Designing a minibinder against a Pseudomonadota ferredoxin

The target, a ferredoxin from Pseudomonadota, has this sequence: MAVLSEVKMQSNPPTLITDGAGVEALCQSCGVCCSTFRISFYWGETTAAEGGFVPVELTEQMNLYRSCMKGSSQSKPRCIALAGNLGESVTCTVYENRPSPCREYDVFDAQGELNPRCNQARAKHGFEPLNVRFVPKTTA

The starting minibinder has this one: QKYSYMEIFRLMFQALLKEARELLGEEGMEEVYRKMEKFMENGGNSFAKHEALDYLIEVVERNR

Predicted structure:
Amino acid sequence: MAVLSEVKMQSNPPTLITDGAGVEALCQSCGVCCSTFRISFYWGETTAAEGGFVPVELTEQMNLYRSCMKGSSQSKPRCIALAGNLGESVTCTVYENRPSPCREYDVFDAQGELNPRCNQARAKHGFEPLNVRFVPKTTA
Amino acid sequence: QKYSYMEIFRLMFQALLKEARELLGEEGMEEVYRKMEKFMENGGNSFAKHEALDYLIEVVERNR
């Protein structure tokens, strides 16, 4: 008879991410959120509106209020702006003009813990979980 | 700027909540609140709040 709940898995120590460049490199090695979530936002963020910056030609209008990135609102989503191979090397072709959900996504919380949505999305795509923690460099 | 888009989000969310409440009544809103809380389960994030807004738009459009 197996001993219930007594088996413990030891974890390896996390890889430390120490700055924004490190976070960017981590996400460029992954890309799964761009192939998991519907990326929807206020249509005024597109170049169809004065002051908008998301290239409107890469978007679809969902309703009177909202647009989404093409490819992100389907059963097997993949944002049209995602280039490269998931889990290996990706880039966002409109990085400087990303809509607000992408700009506002906190990869790490205030305690330096990885957003659980990251590993949930990786599991859906068959990738190993990231074992990382954010610890800012000590600087003057 | 970014603060402007956050304000638009907040105003739209509050206006839609008000309309949903008028359409469904307080009793009908219980399910709406539970579903929105479900989106925030396992930690909030930017995609979760946009999912909640999109759900609320669908609720309002279905019930008009």

The target site combines a nonpolar patch (Phe37, Ile39, Pro101, Cys102, Tyr105) with Tyr42, Tyr65, polar Ser40, acidic Glu104 and basic Arg38, Arg66 and Arg117. The binder meets it mainly with helices 1 and 3. Every structure and outcome here is a model's prediction, and no binding was measured. Each candidate is made from the best design so far and compared with it. Mutations always refer to the binder.

Problem: What does p.Tyr5Val+p.Glu51Lys+p.Glu58Asp, spanning helices 1 and 3, do to the starting design?

Solution: The candidate is far less likely to bind, by the model, and has no reliable placement. Tyr5 originally lies against the target's Tyr42, Glu45 and Phe53, while both glutamates contribute little contact. No single mutation can be blamed.

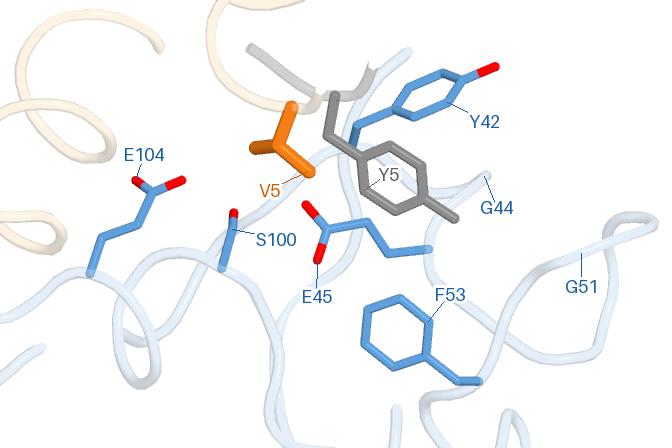
p.Tyr5Val overlaid on the earlier pose near target Tyr42, Glu45 and Phe53, with the old side chain gray, the new orange and the target blue. Throughout, dashed lines are the polar contacts of just the one model drawn; some don't hold up in repeat predictions, and the text doesn't count them.

Problem: How does p.Ser46Lys+p.Glu51Asp, both in helix 3, fare?

Solution: The model finds binding far less likely and cannot settle on a pose. Ser46 hydrogen-bonds to the backbone of the target's Pro101 and Tyr105. Lysine may be too long there, though its effect is not isolated.

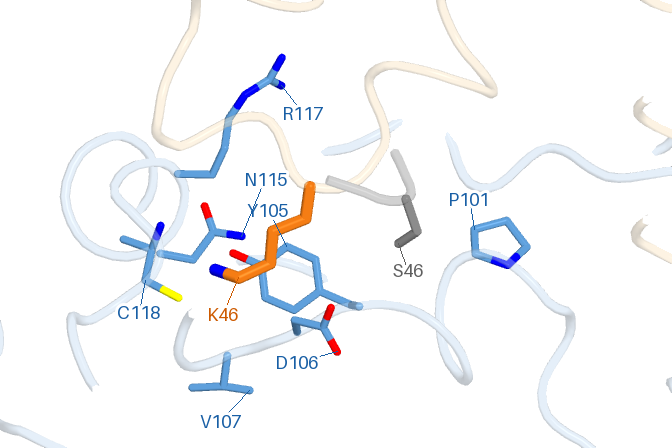
p.Ser46Lys overlaid on the earlier pose near target Pro101 and Tyr105.

Problem: What happens with p.Asp54Tyr in helix 3?

Solution: Binding becomes far less likely in the model, with no dependable pose. Asp54 forms salt bridges with the target's Arg38 and Arg66 and hydrogen-bonds to Ser40. A bulky, neutral ring probably cannot replace that network.

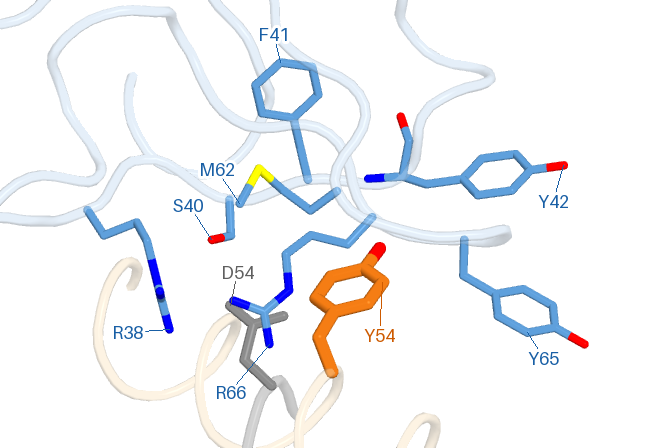
p.Asp54Tyr with target Arg38, Ser40 and Arg66.

Problem: And the smaller p.Asp54Ala?

Solution: This too is far less likely to bind, by the model. Alanine only grazes the target's Arg38 and Met62, losing the salt bridges and hydrogen bond. Since small and large replacements both suffer, the missing carboxylate is the likely cause.

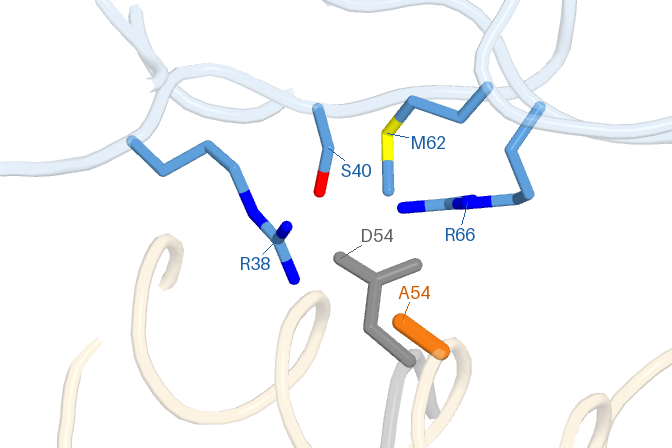
p.Asp54Ala with target Arg38, Ser40, Met62 and Arg66.

Problem: What follows from p.Phe9Val in helix 1?

Solution: The predicted chance of binding falls sharply. Phe9 merely brushes the target's Arg66, and valine makes no lasting contact. So small a change in contacts does not explain the drop.

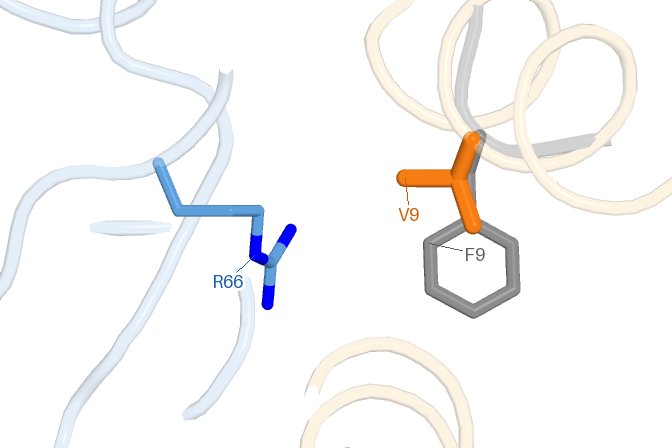
p.Phe9Val with target Arg66.

Problem: How does p.His50Gln in helix 3 compare?

Solution: It is more likely to bind, by the model, and becomes the best design so far. Glutamine keeps histidine's hydrogen bond to the target's Arg66 and its contact with Pro101, but rests against Ser40 instead of bonding to its backbone. The flexible amide may fit this polar spot more comfortably.

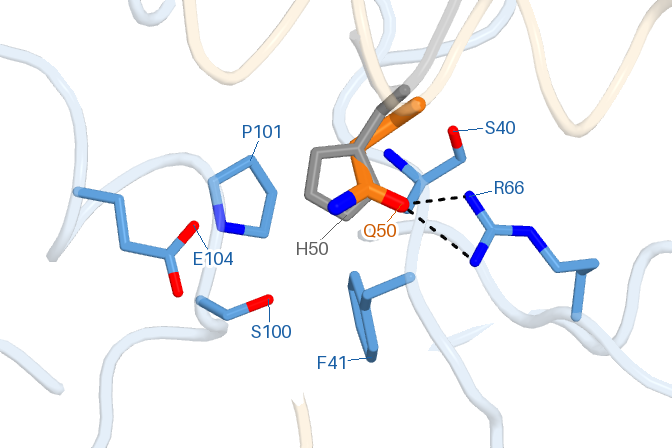
p.His50Gln with target Ser40, Arg66 and Pro101.

Problem: What about p.Gly43Leu, in the loop before helix 3?

Solution: The model rates it less likely to bind. Glycine's faint contact with the target's Arg117 disappears, as does the backbone hydrogen bond from binder Phe39 to that arginine. The loop may need glycine's conformational freedom.

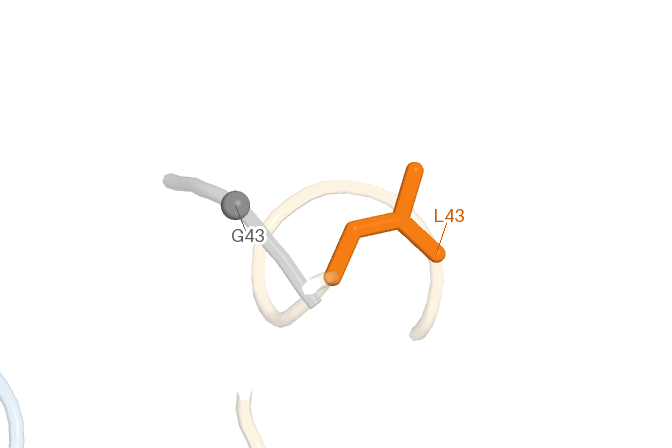
p.Gly43Leu, with no target residue near enough to draw.

Problem: What does p.Asp54Leu+p.Ile57Leu do in helix 3?

Solution: Binding is predicted to be far less likely, and the pose is uncertain. The carboxylate is removed again, while Ile57, which lies against the target's Tyr65 and Arg66, changes shape. Earlier results suggest that losing Asp54 could suffice.

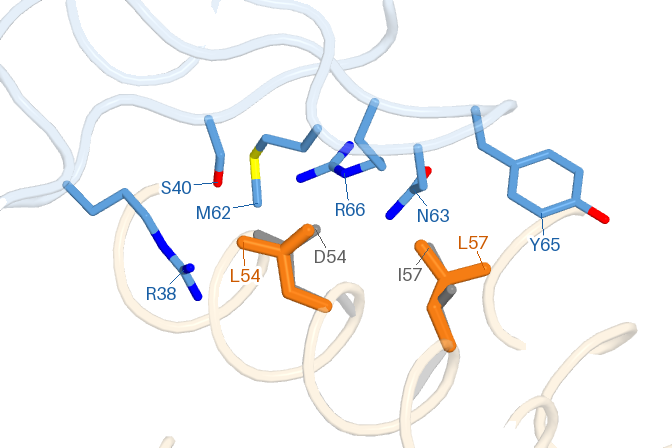
p.Asp54Leu+p.Ile57Leu overlaid on the earlier pose near target Arg38, Tyr65 and Arg66.

Problem: How does p.Met6Arg+p.Leu16Phe+p.Gly44Pro, in helix 1 and the loop, fare?

Solution: By the model, this candidate is more likely to bind, so all three mutations are carried forward. Each position previously lacked a stable target contact. Now Arg6 pairs with the target's oppositely charged Glu104, Phe16 sets its ring against Tyr65, and Pro44's backbone hydrogen-bonds to Asn115. Their separate contributions are unknown.

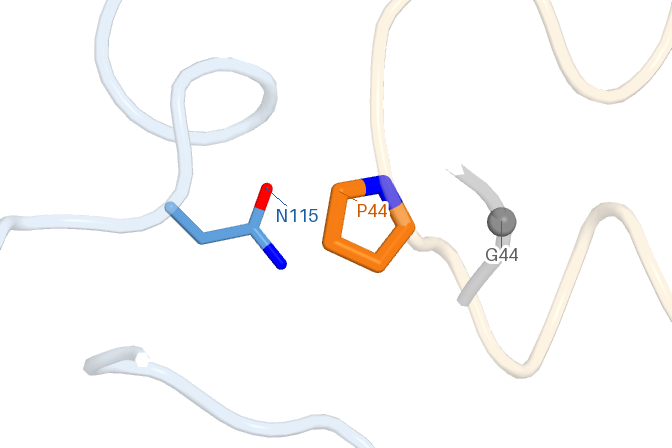
p.Gly44Pro with target Asn115.

Problem: What results from p.Gly43Glu+p.Gln50Ile, in the loop and helix 3?

Solution: The model makes binding far less likely. Glu43 trades glycine's backbone hydrogen bond to the target's Arg117 for a salt bridge, while nonpolar Ile50 loses the hydrogen bonds to Arg66. Binder Phe39, Ser46 and Phe47 also shed contacts. A new salt bridge does not guarantee a better interface.

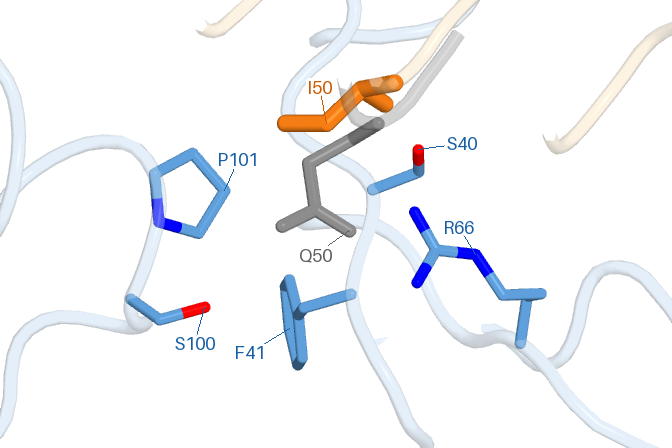
p.Gln50Ile with target Ser40, Arg66 and Pro101.

Problem: What about p.Met40Arg+p.Gln50Ile+p.Asp54Val, across helices 2 and 3?

Solution: It is far less likely to bind, by the model, and no convincing pose emerges. Met40 only skims the target's Arg117, but Gln50 and Asp54 both hold Arg66. Making these two nonpolar plausibly leaves that charge without partners.

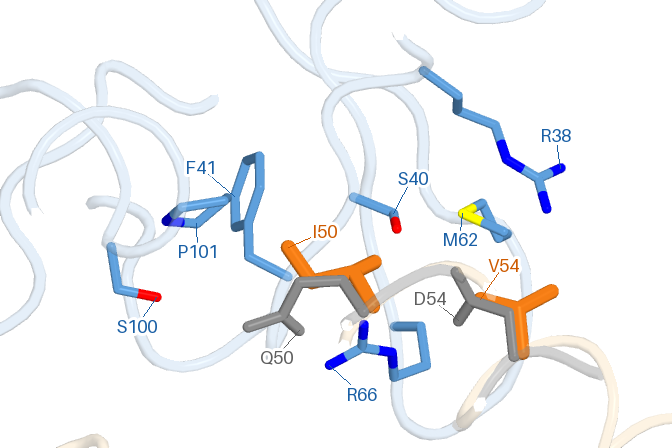
p.Gln50Ile+p.Asp54Val overlaid on the earlier pose near target Ser40 and Arg66.

Problem: How does helix 3 respond to p.Ser46Asp+p.Phe47Tyr+p.Asp54Gln?

Solution: The modelled likelihood of binding drops steeply. Asp46 loses serine's hydrogen bonds and brings a negative charge near the target's Glu104. Tyr47 retains phenylalanine's nonpolar contacts and adds Cys33. Gln54 hydrogen-bonds to Asn63 and Arg66 but cannot form the salt bridge. Either charge change could be responsible.

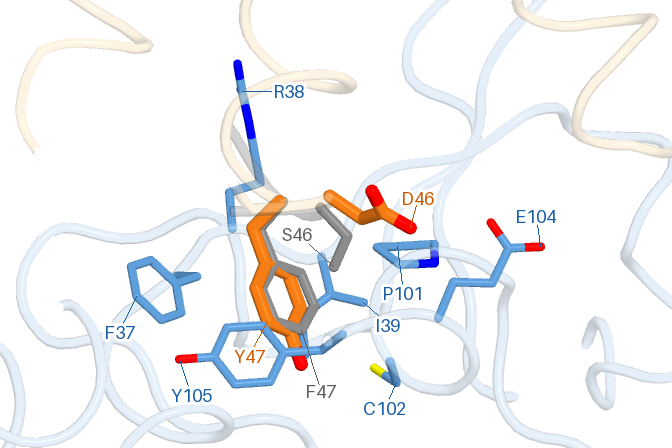
p.Phe47Tyr+p.Ser46Asp with target Phe37, Pro101, Glu104 and Tyr105.

Problem: What does p.Gly43Leu do now that its neighbour is Pro44?

Solution: Here the model finds it far less likely to bind and cannot place it reliably. In the best design so far, Gly43's backbone hydrogen-bonds to the target's Arg117. Leucine may disturb the loop shape that allows this.

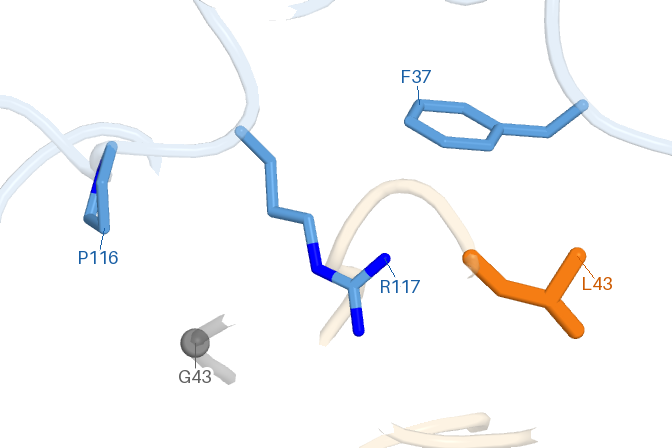
p.Gly43Leu overlaid on the earlier pose near target Phe37, Pro116 and Arg117.

Problem: What is the effect of p.Tyr5Pro, early in helix 1?

Solution: The candidate is about as likely to bind, by the model, and is not kept. Proline gives up the target's Tyr42 and Phe53, retains Glu45 and reaches Ser100. An aromatic ring appears dispensable here.

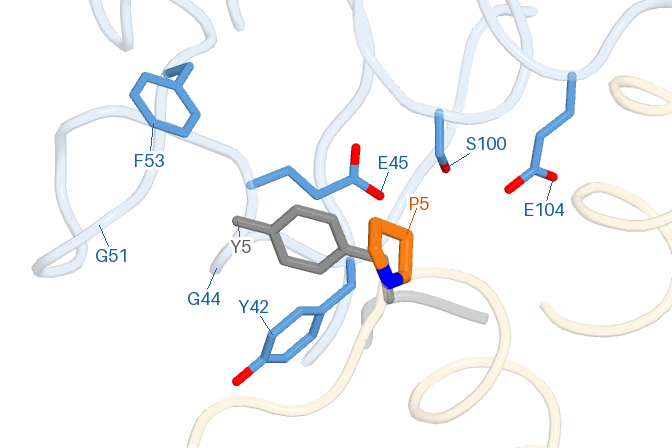
p.Tyr5Pro with target Tyr42, Glu45, Phe53 and Ser100.

Problem: And p.Glu30Ile in helix 2?

Solution: The predicted chance of binding is essentially unchanged, so Glu30 stays. Neither side chain holds a contact with the target, which probably explains the indifference.

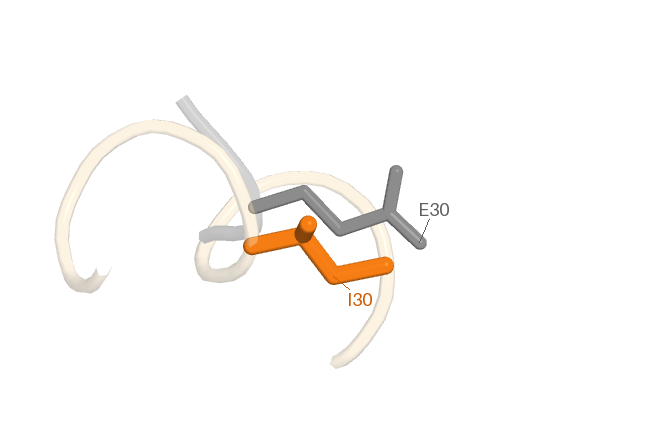
p.Glu30Ile, with no target residue near enough to draw.

Problem: How does p.Met12Lys+p.Glu51Arg, in helices 1 and 3, compare?

Solution: Binding is far less likely, according to the model. Met12 lies against the target's Tyr42 and Tyr65, whereas charged lysine scarcely reaches Tyr42. Glu51's salt bridge with the target's Arg38 gives way to two neighbouring positive charges, and binder Tyr5, Arg6 and Ile8 lose contacts. Both mutations may contribute.

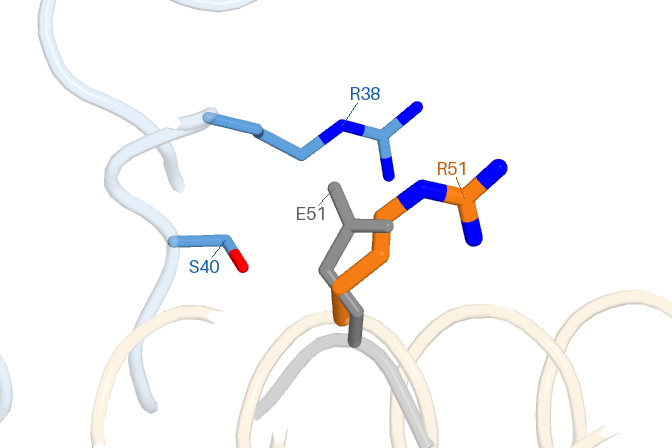
p.Glu51Arg with target Arg38 and Ser40.

Problem: What happens with p.Asn45Glu+p.Ser46Ala at the start of helix 3?

Solution: The model judges this candidate more likely to bind, and both mutations are kept. Glu45 abandons asparagine's contacts with the target's Phe37 and Arg117. Ala46 loses serine's hydrogen bonds but nestles against Pro101, Glu104 and Tyr105. Binder Pro44 now meets Phe37, and the backbones of Met40 and Glu41 replace Phe39's in bonding to Arg117. The loop may settle better, though neither mutation is tested alone.

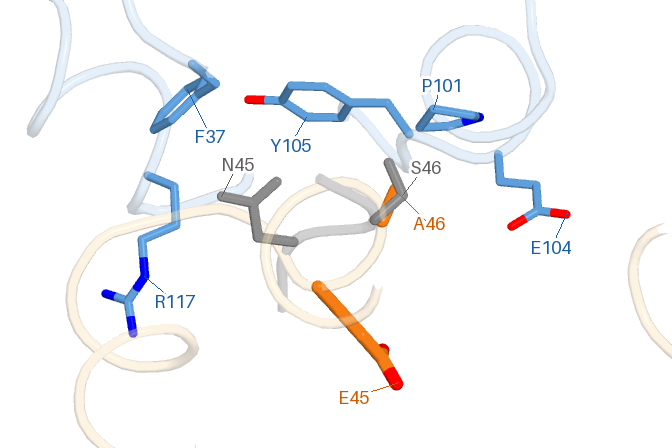
p.Ser46Ala+p.Asn45Glu with target Phe37, Pro101, Glu104, Tyr105 and Arg117.

The best design overall carries p.Met6Arg+p.Leu16Phe+p.Gly44Pro+p.Asn45Glu+p.Ser46Ala+p.His50Gln. By the model, it is far more likely to bind than the starting design, and its interface is confidently predicted.

Its sequence is: QKYSYREIFRLMFQAFLKEARELLGEEGMEEVYRKMEKFMENGPEAFAKQEALDYLIEVVERNR

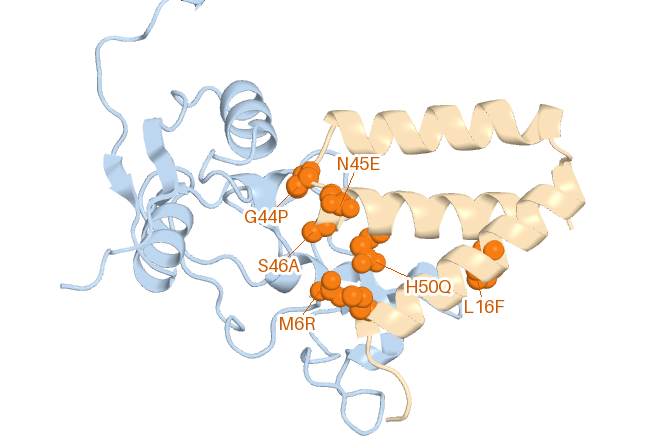
The final complex, with the target pale blue, the binder pale orange and side chains that differ from the start as orange spheres.

The predictions favor a binder that gives the target's Arg66 polar partners: aspartate at position 54 and glutamine at 50. Phe47 covers the nonpolar patch, flanked by Pro44 and a small, uncharged residue at 46. Glycine at 43 appears to let the neighbouring backbone engage the target's Arg117. Nonpolar Ile8, Met12, Phe16 and Ile57 cover the target's Tyr42 and Tyr65, and Phe9 is worth keeping despite its scant contact. Around the edge, binder Arg6 and Lys49 complement the target's Glu104, and Glu51 complements Arg38.

The predictions argue against replacing Asp54 or Gly43 and against shrinking Phe9. Less certainly, since these changes come in combinations, they discourage a nonpolar residue at 50, charge at 12 or 46, and positive charge at 51 facing the target's Arg38.